# Designing a minibinder against Colicin-D

How do you grip a surface where greasy and aromatic side chains lie among charged ones? Covering it displaces water, which suits the first kind but can be costly for the second. That is the problem posed by this site on Colicin-D from Serratia rubidaea.

Here is the target: MSNERNGGDQPGNELGWYAYPGDSQNAERELGKRLDKKFKHAAEFGIADTQKNHAALIKFRDAVTAHLTDRDTIKWGTYLPIKDSTVFFNTKTKNVVVLSGDNHFVSGWRLQEGTQQYKKCIEQGILG

And here is our starting minibinder, 86 residues long: MLEEKIQAILAKRGSPKELFREMAKLISGMSKEEKRQAFRLFQKLYIKALKKEGSDKKEIDKIAQEILTYRAKFLNNDDNVEDVLN

Structure prediction before any mutation:
């Protein structure tokens, strides 16, 4: 049983929501496929690698993990295309990571300030 | 009800920081999930009020982002609440 501190809106405080910590081999493989499919967004998470290879995907996975555990990331909103999804918005980078209802990685990207997508997200917690 | 209490807070004259502080006091005894739901309602009602008053779109964005920043500091940090809002 995890011993959570007071407060905190980070998924890491709720445990077991993504593939890294001892998840089954199937969950690990599925995460890799989803990161591979979404690698076009890796630069927005600080990944300088332009070639999609195993090392770059590990960096992207680590960056997504860092986003989800960052003290400035909040559990805020729903991604409309995915039922029961959760948006994790970082108030400093303006990046989002979307997890499914089963806490699997769906996607992540940087919201562009001034766009309607950004406004709906920060005002209403609605992404998509 | 919670919505009525939030409306009473929003009716006060104050900065976003001052209104957030009042909201934080209102929900201090709630569970983590109840606080999340309460903040979602607070944000919705605050933005709605600003739009009804004819506030500039840039100012609405600024306030919305400011409140989310306060929420992150309030809910994600073990720091003193006074430090979070000062």
């Amino acid at each position: 049983m995890s011993n959570e501190r007071n407060g905190g809106d980070q998924p890491g405080n709720e445990l077991g929501w993504y593939a890294y910590p001892g998840d089954s081999q199937n969950a690990e493989r599925e995460l890799g496929k989803r990161l591979d499919k979404k690698f076009k967004h890796a630069a927005e998470f600080g990944i300088a690698d332009t070639q999609k290879n195993h090392a770059a995907l590990i960096k992207f996975r680590d960056a997504v993990t860092a986003h989800l555990t960052d003290r400035d990331t909040i559990k805020w909103g729903t991604y409309l295309p995915i039922k029961d999804s959760t948006v994790f918005f970082n108030t400093k980078t303006k990046n989002v990571v979307v997890l499914s209802g089963d806490n699997h990685f769906v996607s992540g990207w940087r919201l562009q300030e001034g766009t309607q997508q950004y406004k709906k997200c920060i005002e209403q917690g609605i992404l998509g | 009800m919670l919505e009525e209490k939030i409306q009473a807070i929003l009716a006060k004259r104050g900065s976003p920081k001052e209104l957030f502080r009042e909201m934080a006091k209102l929900i201090s005894g709630m569970s983590k999930e109840e606080k999340r739901q309460a903040f979602r309602l607070f944000q919705k009602l605050y933005i709605k009020a600003l739009k009804k008053e004819g506030s500039d779109k840039k100012e609405i964005d600024k306030i919305a982002q400011e409140i989310l920043t306060y929420r992150a500091k309030f809910l994600n940090n073990d720091d003193n609440v006074e430090d979070v809002l000062n």

Every structure and outcome here is computed, so predictions rather than measured affinities decide each verdict. The binder meets the target mainly through its third and fourth helices. Each variant is built on, and compared with, the best design so far, the incumbent.

1. We begin with binder Lys32 to Arg in helix 3, plus Asp61 to Ile and Arg71 to Trp in helix 4. Lys32 touches target Gly7, Asp61 pairs with target Lys119 but lies near Glu123, and Arg71 pairs with target Asp9. When you put these mutations into the binder, predicted affinity rises, and this becomes the incumbent. Arg32 has no lasting partner, Ile61 rests against target Lys119 and Ile122, and Trp71 against target Ile74. Nonpolar packing and relief of acid–acid repulsion may both help, but we cannot credit any one mutation.

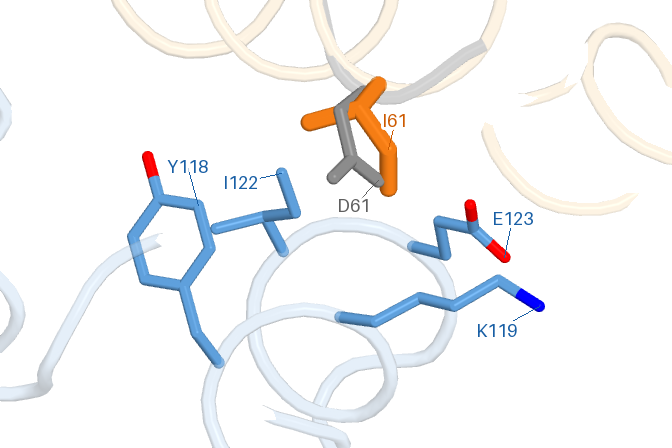
Binder Asp61 to Ile, with the old side chain gray, the new one orange, and target Tyr118, Lys119, Ile122 and Glu123 blue. The close-ups each come from a single predicted structure, whose polar contacts are dashed; the text counts only contacts that most of the models share.

2. Binder Phe39, in helix 3, leans on target Trp76. With Phe39 to Trp, the modelled association seems to hold, and the incumbent stays. Trp39 makes no consistent contact, suggesting that this position is peripheral.

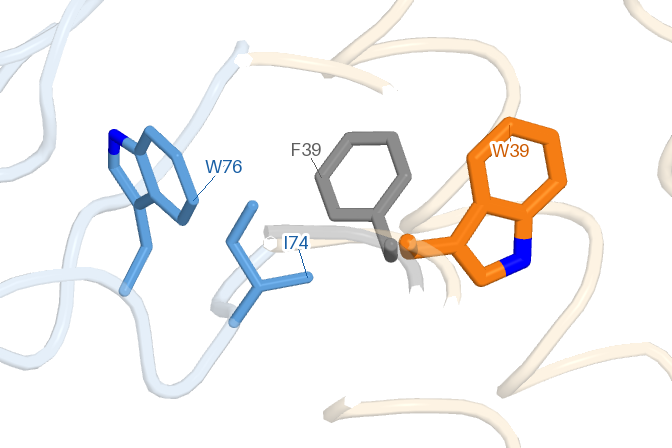
Phe39 to Trp, with target Ile74 and Trp76.

3. Binder Leu68, in helix 4, nestles among target Trp76, Phe89 and Ile122. The Leu68 to Phe variant is predicted to bind far less avidly than the incumbent. No reliable bound arrangement emerges. Plausibly, the rigid ring is too bulky for a space that leucine fits.

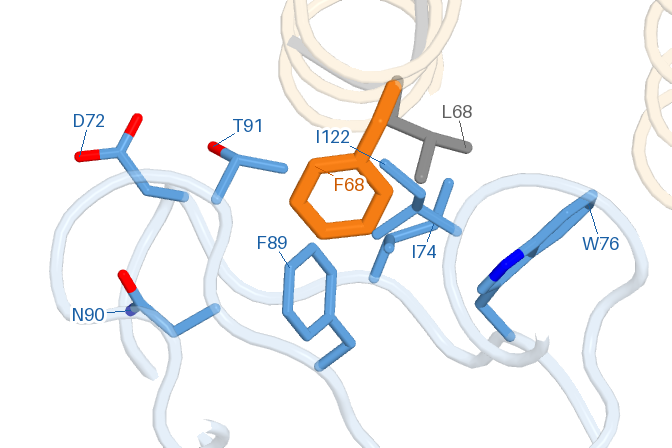
Leu68 to Phe, laid onto the earlier design's pose, with target Ile74, Trp76, Phe89 and Ile122.

4. Binder Arg32 has no regular partner on the target. If we changed Arg32 to His, predicted binding would be essentially untouched, so the incumbent stands. His32 hydrogen-bonds to target Asp9, but that bond may merely replace one to water.

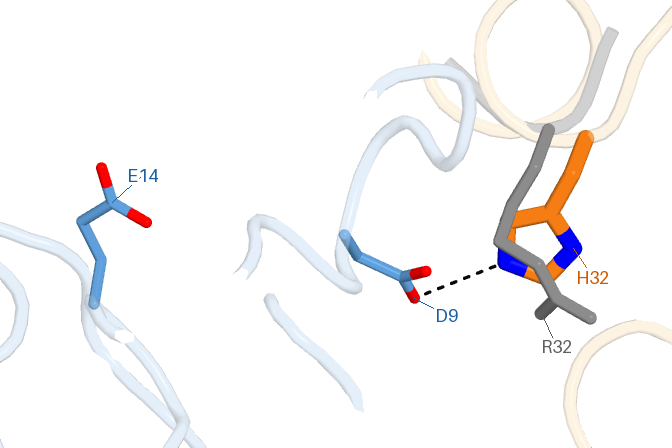
Arg32 to His, with target Asp9 and Glu14.

5. Next come binder Arg36 to Gly, Gln65 to Asn and Asn76 to Tyr. Arg36, in helix 3, lies against target Lys75. In helix 4, Gln65 hydrogen-bonds to target Tyr118, and Asn76 to the backbone of target Arg71. When you put these in, predicted affinity falls sharply. The binder cannot be placed with confidence. Glycine may loosen the helix, and the other mutations may break hydrogen bonds, but we cannot separate their effects.

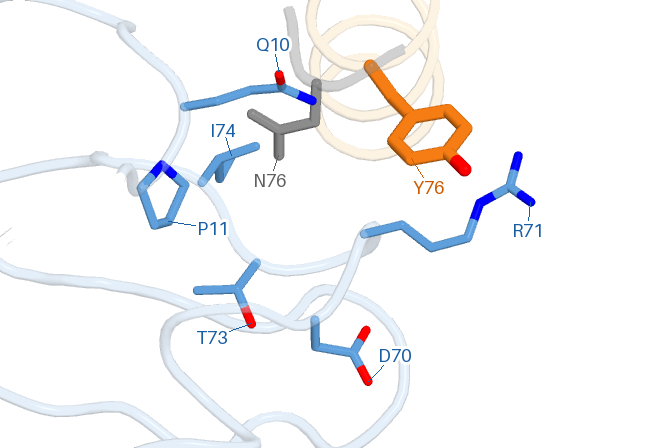
Asn76 to Tyr, with target Gln10, Asp70, Arg71 and Thr73.

6. Binder Gln43, in helix 3, touches target Trp76 and hydrogen-bonds to the backbone of Ile122. With Gln43 to Lys, the modelled association seems to deteriorate. Lysine keeps those contacts and also bonds to the backbone of target Glu123, while binder Phe39 leaves target Trp76. Partly burying a charge may cost more than the added bond repays.

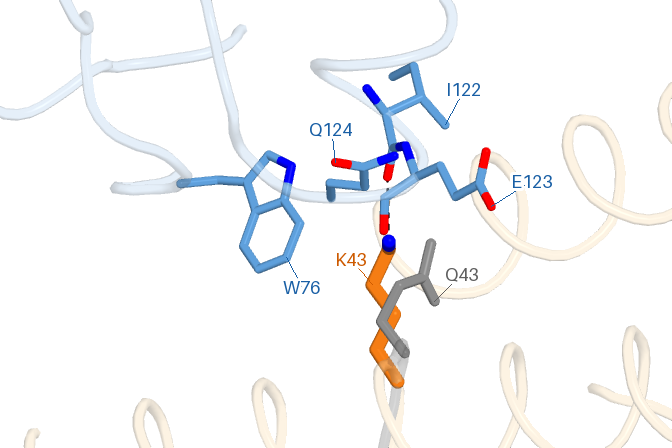
Gln43 to Lys, with target Trp76, Ile122 and Glu123.

7. Binder Ala72, in helix 4, sits against target Asp72. The Ala72 to Thr variant is expected to bind about as well as the incumbent, which we keep. Threonine additionally reaches target Ile74 and Thr91, but binder Leu68 loses target Ile122, so the changes may cancel.

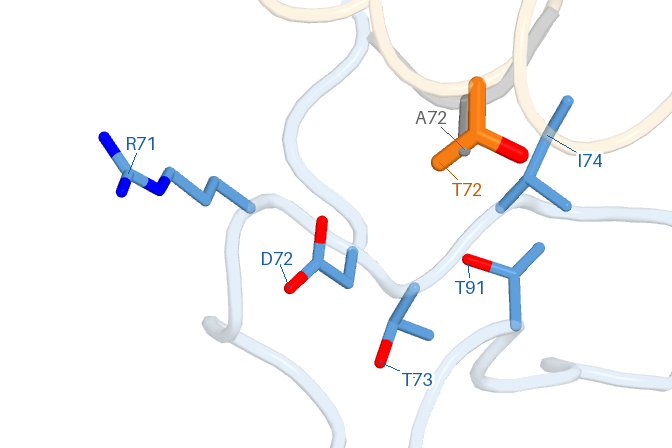
Ala72 to Thr, with target Asp72, Ile74 and Thr91.

8. Binder Arg40, in helix 3, rests on target Trp76. If we changed Arg40 to Gln, predicted binding would be improved, so we carry this forward. Glutamine still meets Trp76. Elsewhere, binder Asn76 gains a hydrogen bond to the backbone of target Asp9, and binder Phe39 loses its contact. A shorter, neutral, polar side chain may be easier to accommodate near target Lys75.

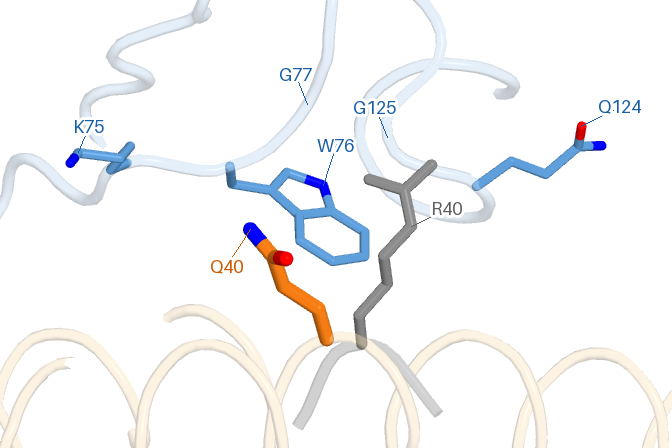
Arg40 to Gln, with target Lys75, Trp76 and Gln124.

9. Binder Asn77, in the loop after helix 4, hydrogen-bonds to target Arg71. When you put Asn77 to Asp into the binder, predicted affinity falls. You might expect a salt bridge, but Asp77 finds no stable partner, and binder Asn76 loses its bond to target Asp9. Perhaps the new charge disturbs the end of the helix.

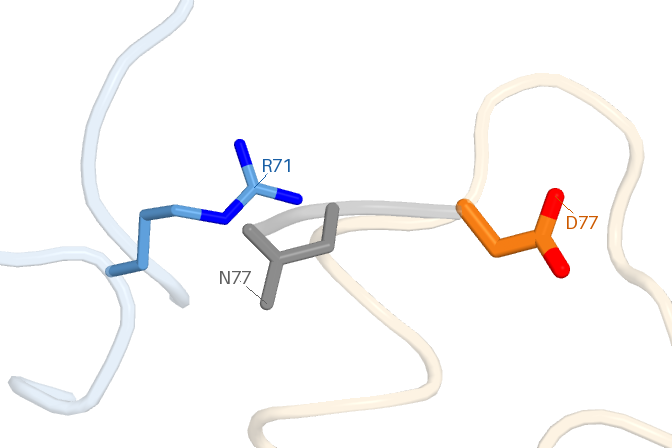
Asn77 to Asp, with target Arg71.

10. Binder Ile61 now touches target Lys119. With Ile61 to Thr, the modelled association seems to improve, giving us a new incumbent. Thr61 hydrogen-bonds to target Glu123. A hydroxyl can donate a bond to this carboxylate, whereas aspartate repels it and isoleucine offers no polar group, which may explain the preference.

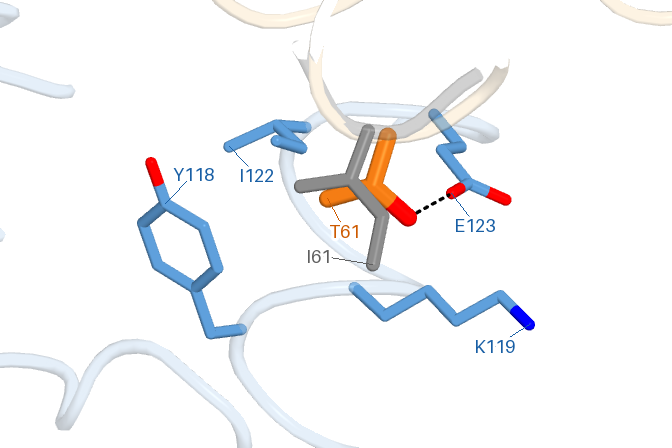
Ile61 to Thr, with target Lys119, Ile122 and Glu123.

11. We combine binder Ile47 to His, Ala64 to Trp and Trp71 to Val. Ile47, in helix 3, touches target Glu123. In helix 4, Ala64 meets target Ile122 and Glu123, and Trp71 covers target Ile74 and Trp76. This variant is predicted to bind far less avidly than the incumbent. His47 and Trp64 keep the old partners, but Val71 only grazes Ile74, and binder Lys51 loses its salt bridge to Glu123. Crowding at position 64 and lost packing at 71 could both contribute.

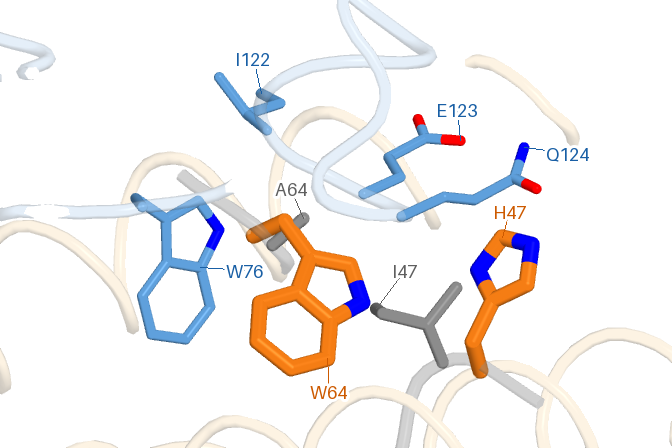
Ala64 to Trp and Ile47 to His, with target Trp76, Ile122, Glu123 and Gln124.

12. In the incumbent, binder Gln40 touches target Trp76 and hydrogen-bonds to the backbone of Lys75. If we changed Gln40 to Phe, predicted binding would be compromised. The ring spreads across target Trp76, Gln124 and Gly125, but that packing apparently cannot substitute for the polar amide.

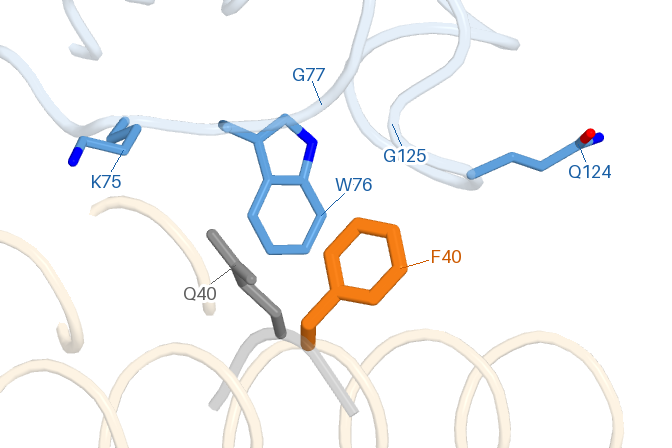
Gln40 to Phe, with target Lys75, Trp76, Gln124 and Gly125.

13. We return to binder Ile47, lying against target Glu123. When you put Ile47 to Lys into the binder, predicted affinity falls steeply. Lys47 forms a salt bridge with Glu123, but binder Lys51 loses its own, and binder Gln40 loses its backbone bond. The new lysine probably competes for an acid that already has a partner.

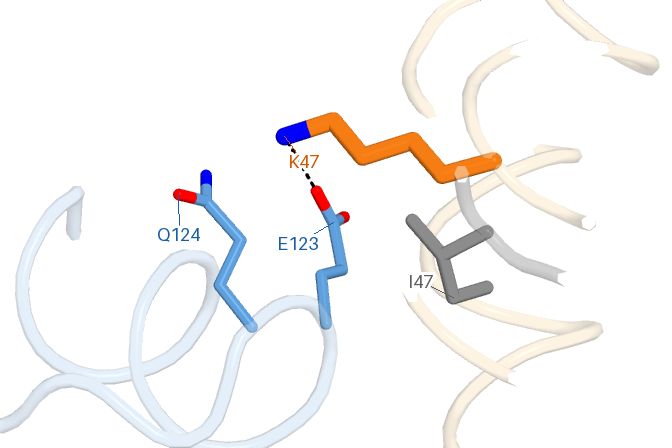
Ile47 to Lys, with target Glu123 and Gln124.

14. Along helix 3, we try binder Arg32 to His, Gln43 to Trp and Lys44 to Glu. Arg32 brushes target Asp9, Gln43 bonds to the backbone of target Ile122, and both Gln43 and Lys44 touch target Trp76. With these mutations, the modelled association seems to deteriorate greatly. Trp43 bonds to the backbone of target Glu123 instead, Glu44 has no lasting contact, and binder Ile47 and Ala64 lose Glu123. Since His32 alone is tolerated in an earlier design, suspicion falls on the other two.

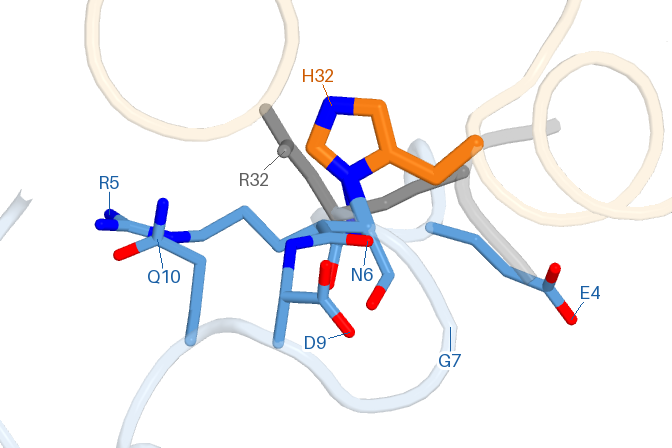
Arg32 to His, with target Arg5, Gly7 and Asp9.

15. Binder Thr69, in helix 4, just reaches target Thr91. The Thr69 to Gln variant is expected to bind less avidly than the incumbent. Glutamine meets Thr91 more fully, but binder Gln40 loses its backbone bond and binder Lys44 leaves target Trp76. The longer side chain may shift how the binder sits.

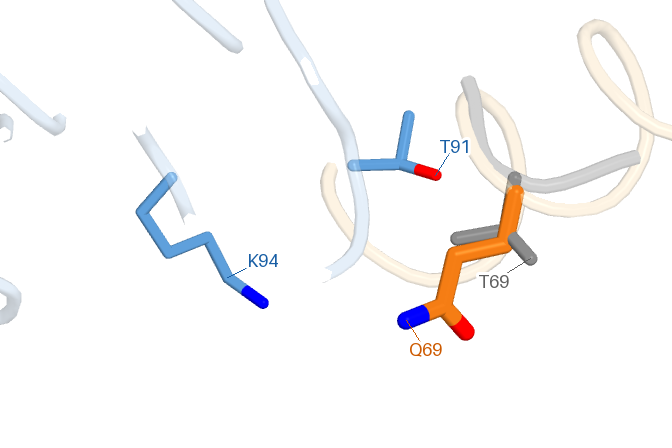
Thr69 to Gln, with target Thr91 and Lys94.

16. Now take binder Ile47 to His, Thr61 to Trp and Ala72 to Glu. Ile47 and Thr61 both engage target Glu123, while Ala72 touches target Asp72. If these mutations were made, predicted binding would be severely compromised. No trustworthy complex emerges. Bulk at position 61 and an acid facing Asp72 are plausible causes, though neither is tested alone.

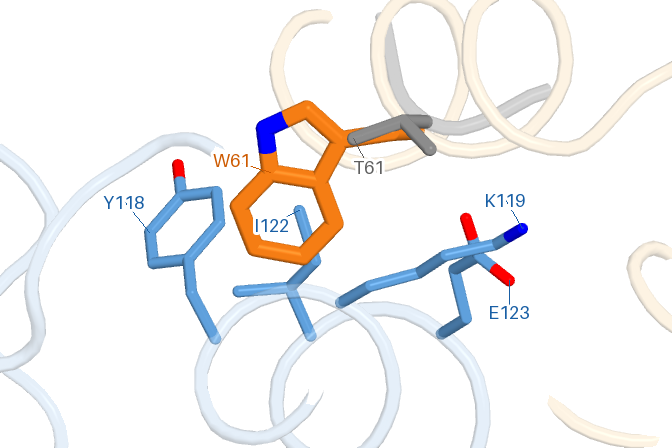
Thr61 to Trp, laid onto the earlier design's pose, with target Tyr118, Lys119, Ile122 and Glu123.

17. Consider binder Arg32 to Met, Lys44 to Phe and Asn77 to Ser. Arg32 skims target Asp9, Lys44 touches target Trp76, and Asn77 now has no persistent partner. When you put these in, predicted affinity holds, and the incumbent stays. None of the new side chains consistently meets the target, suggesting that these positions contribute little directly.

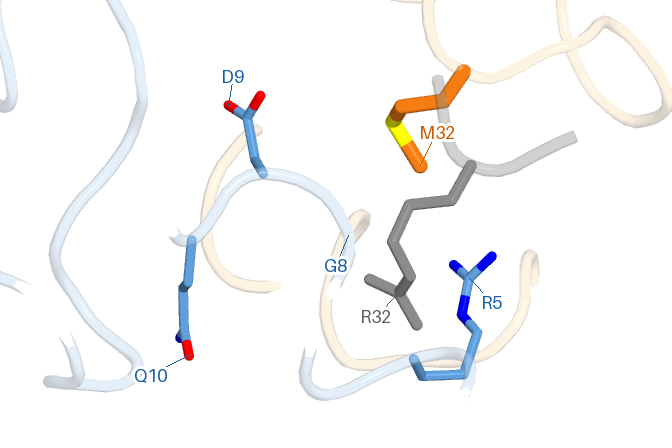
Arg32 to Met, with target Arg5, Gly8, Asp9 and Gln10.

The best design overall is variant 10, carrying Lys32 to Arg, Arg40 to Gln, Asp61 to Thr and Arg71 to Trp. It is predicted to bind far better than the start, with a confidently modelled interface.

Its sequence is: MLEEKIQAILAKRGSPKELFREMAKLISGMSREEKRQAFQLFQKLYIKALKKEGSDKKEITKIAQEILTYWAKFLNNDDNVEDVLN

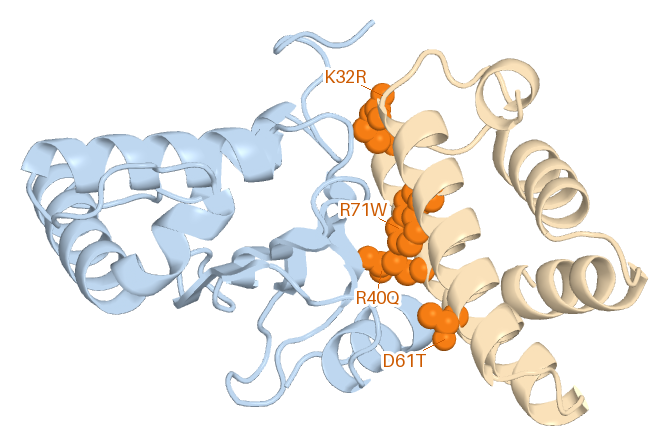
The final complex, with the target pale blue, the binder pale orange, and side chains that differ from the start as orange spheres.

So what does this target want? The predictions favor a closely fitted nonpolar center, with binder Leu68 against target Ile74, Trp76, Phe89 and Ile122. A small Ala64 and a broad Trp71 flank it, although the evidence for those two comes only from combined mutations.

Around that center, they favor neutral polar side chains: binder Gln40 and Gln43 bonding to the target's backbone, and Thr61 bonding to target Glu123. That acid also meets binder Ile47 and pairs with binder Lys51. The binder's Arg36, Gln65 and Asn76 seem worth preserving as a group, while its positions 32 and 39 allow some freedom.

They disfavor phenylalanine at binder positions 40 and 68, lysine at 43 and 47, glutamine at 69 and aspartate at 77. Be wary of adding a contact for its own sake, because in these models extra bulk or charge often comes at the expense of interactions already in place.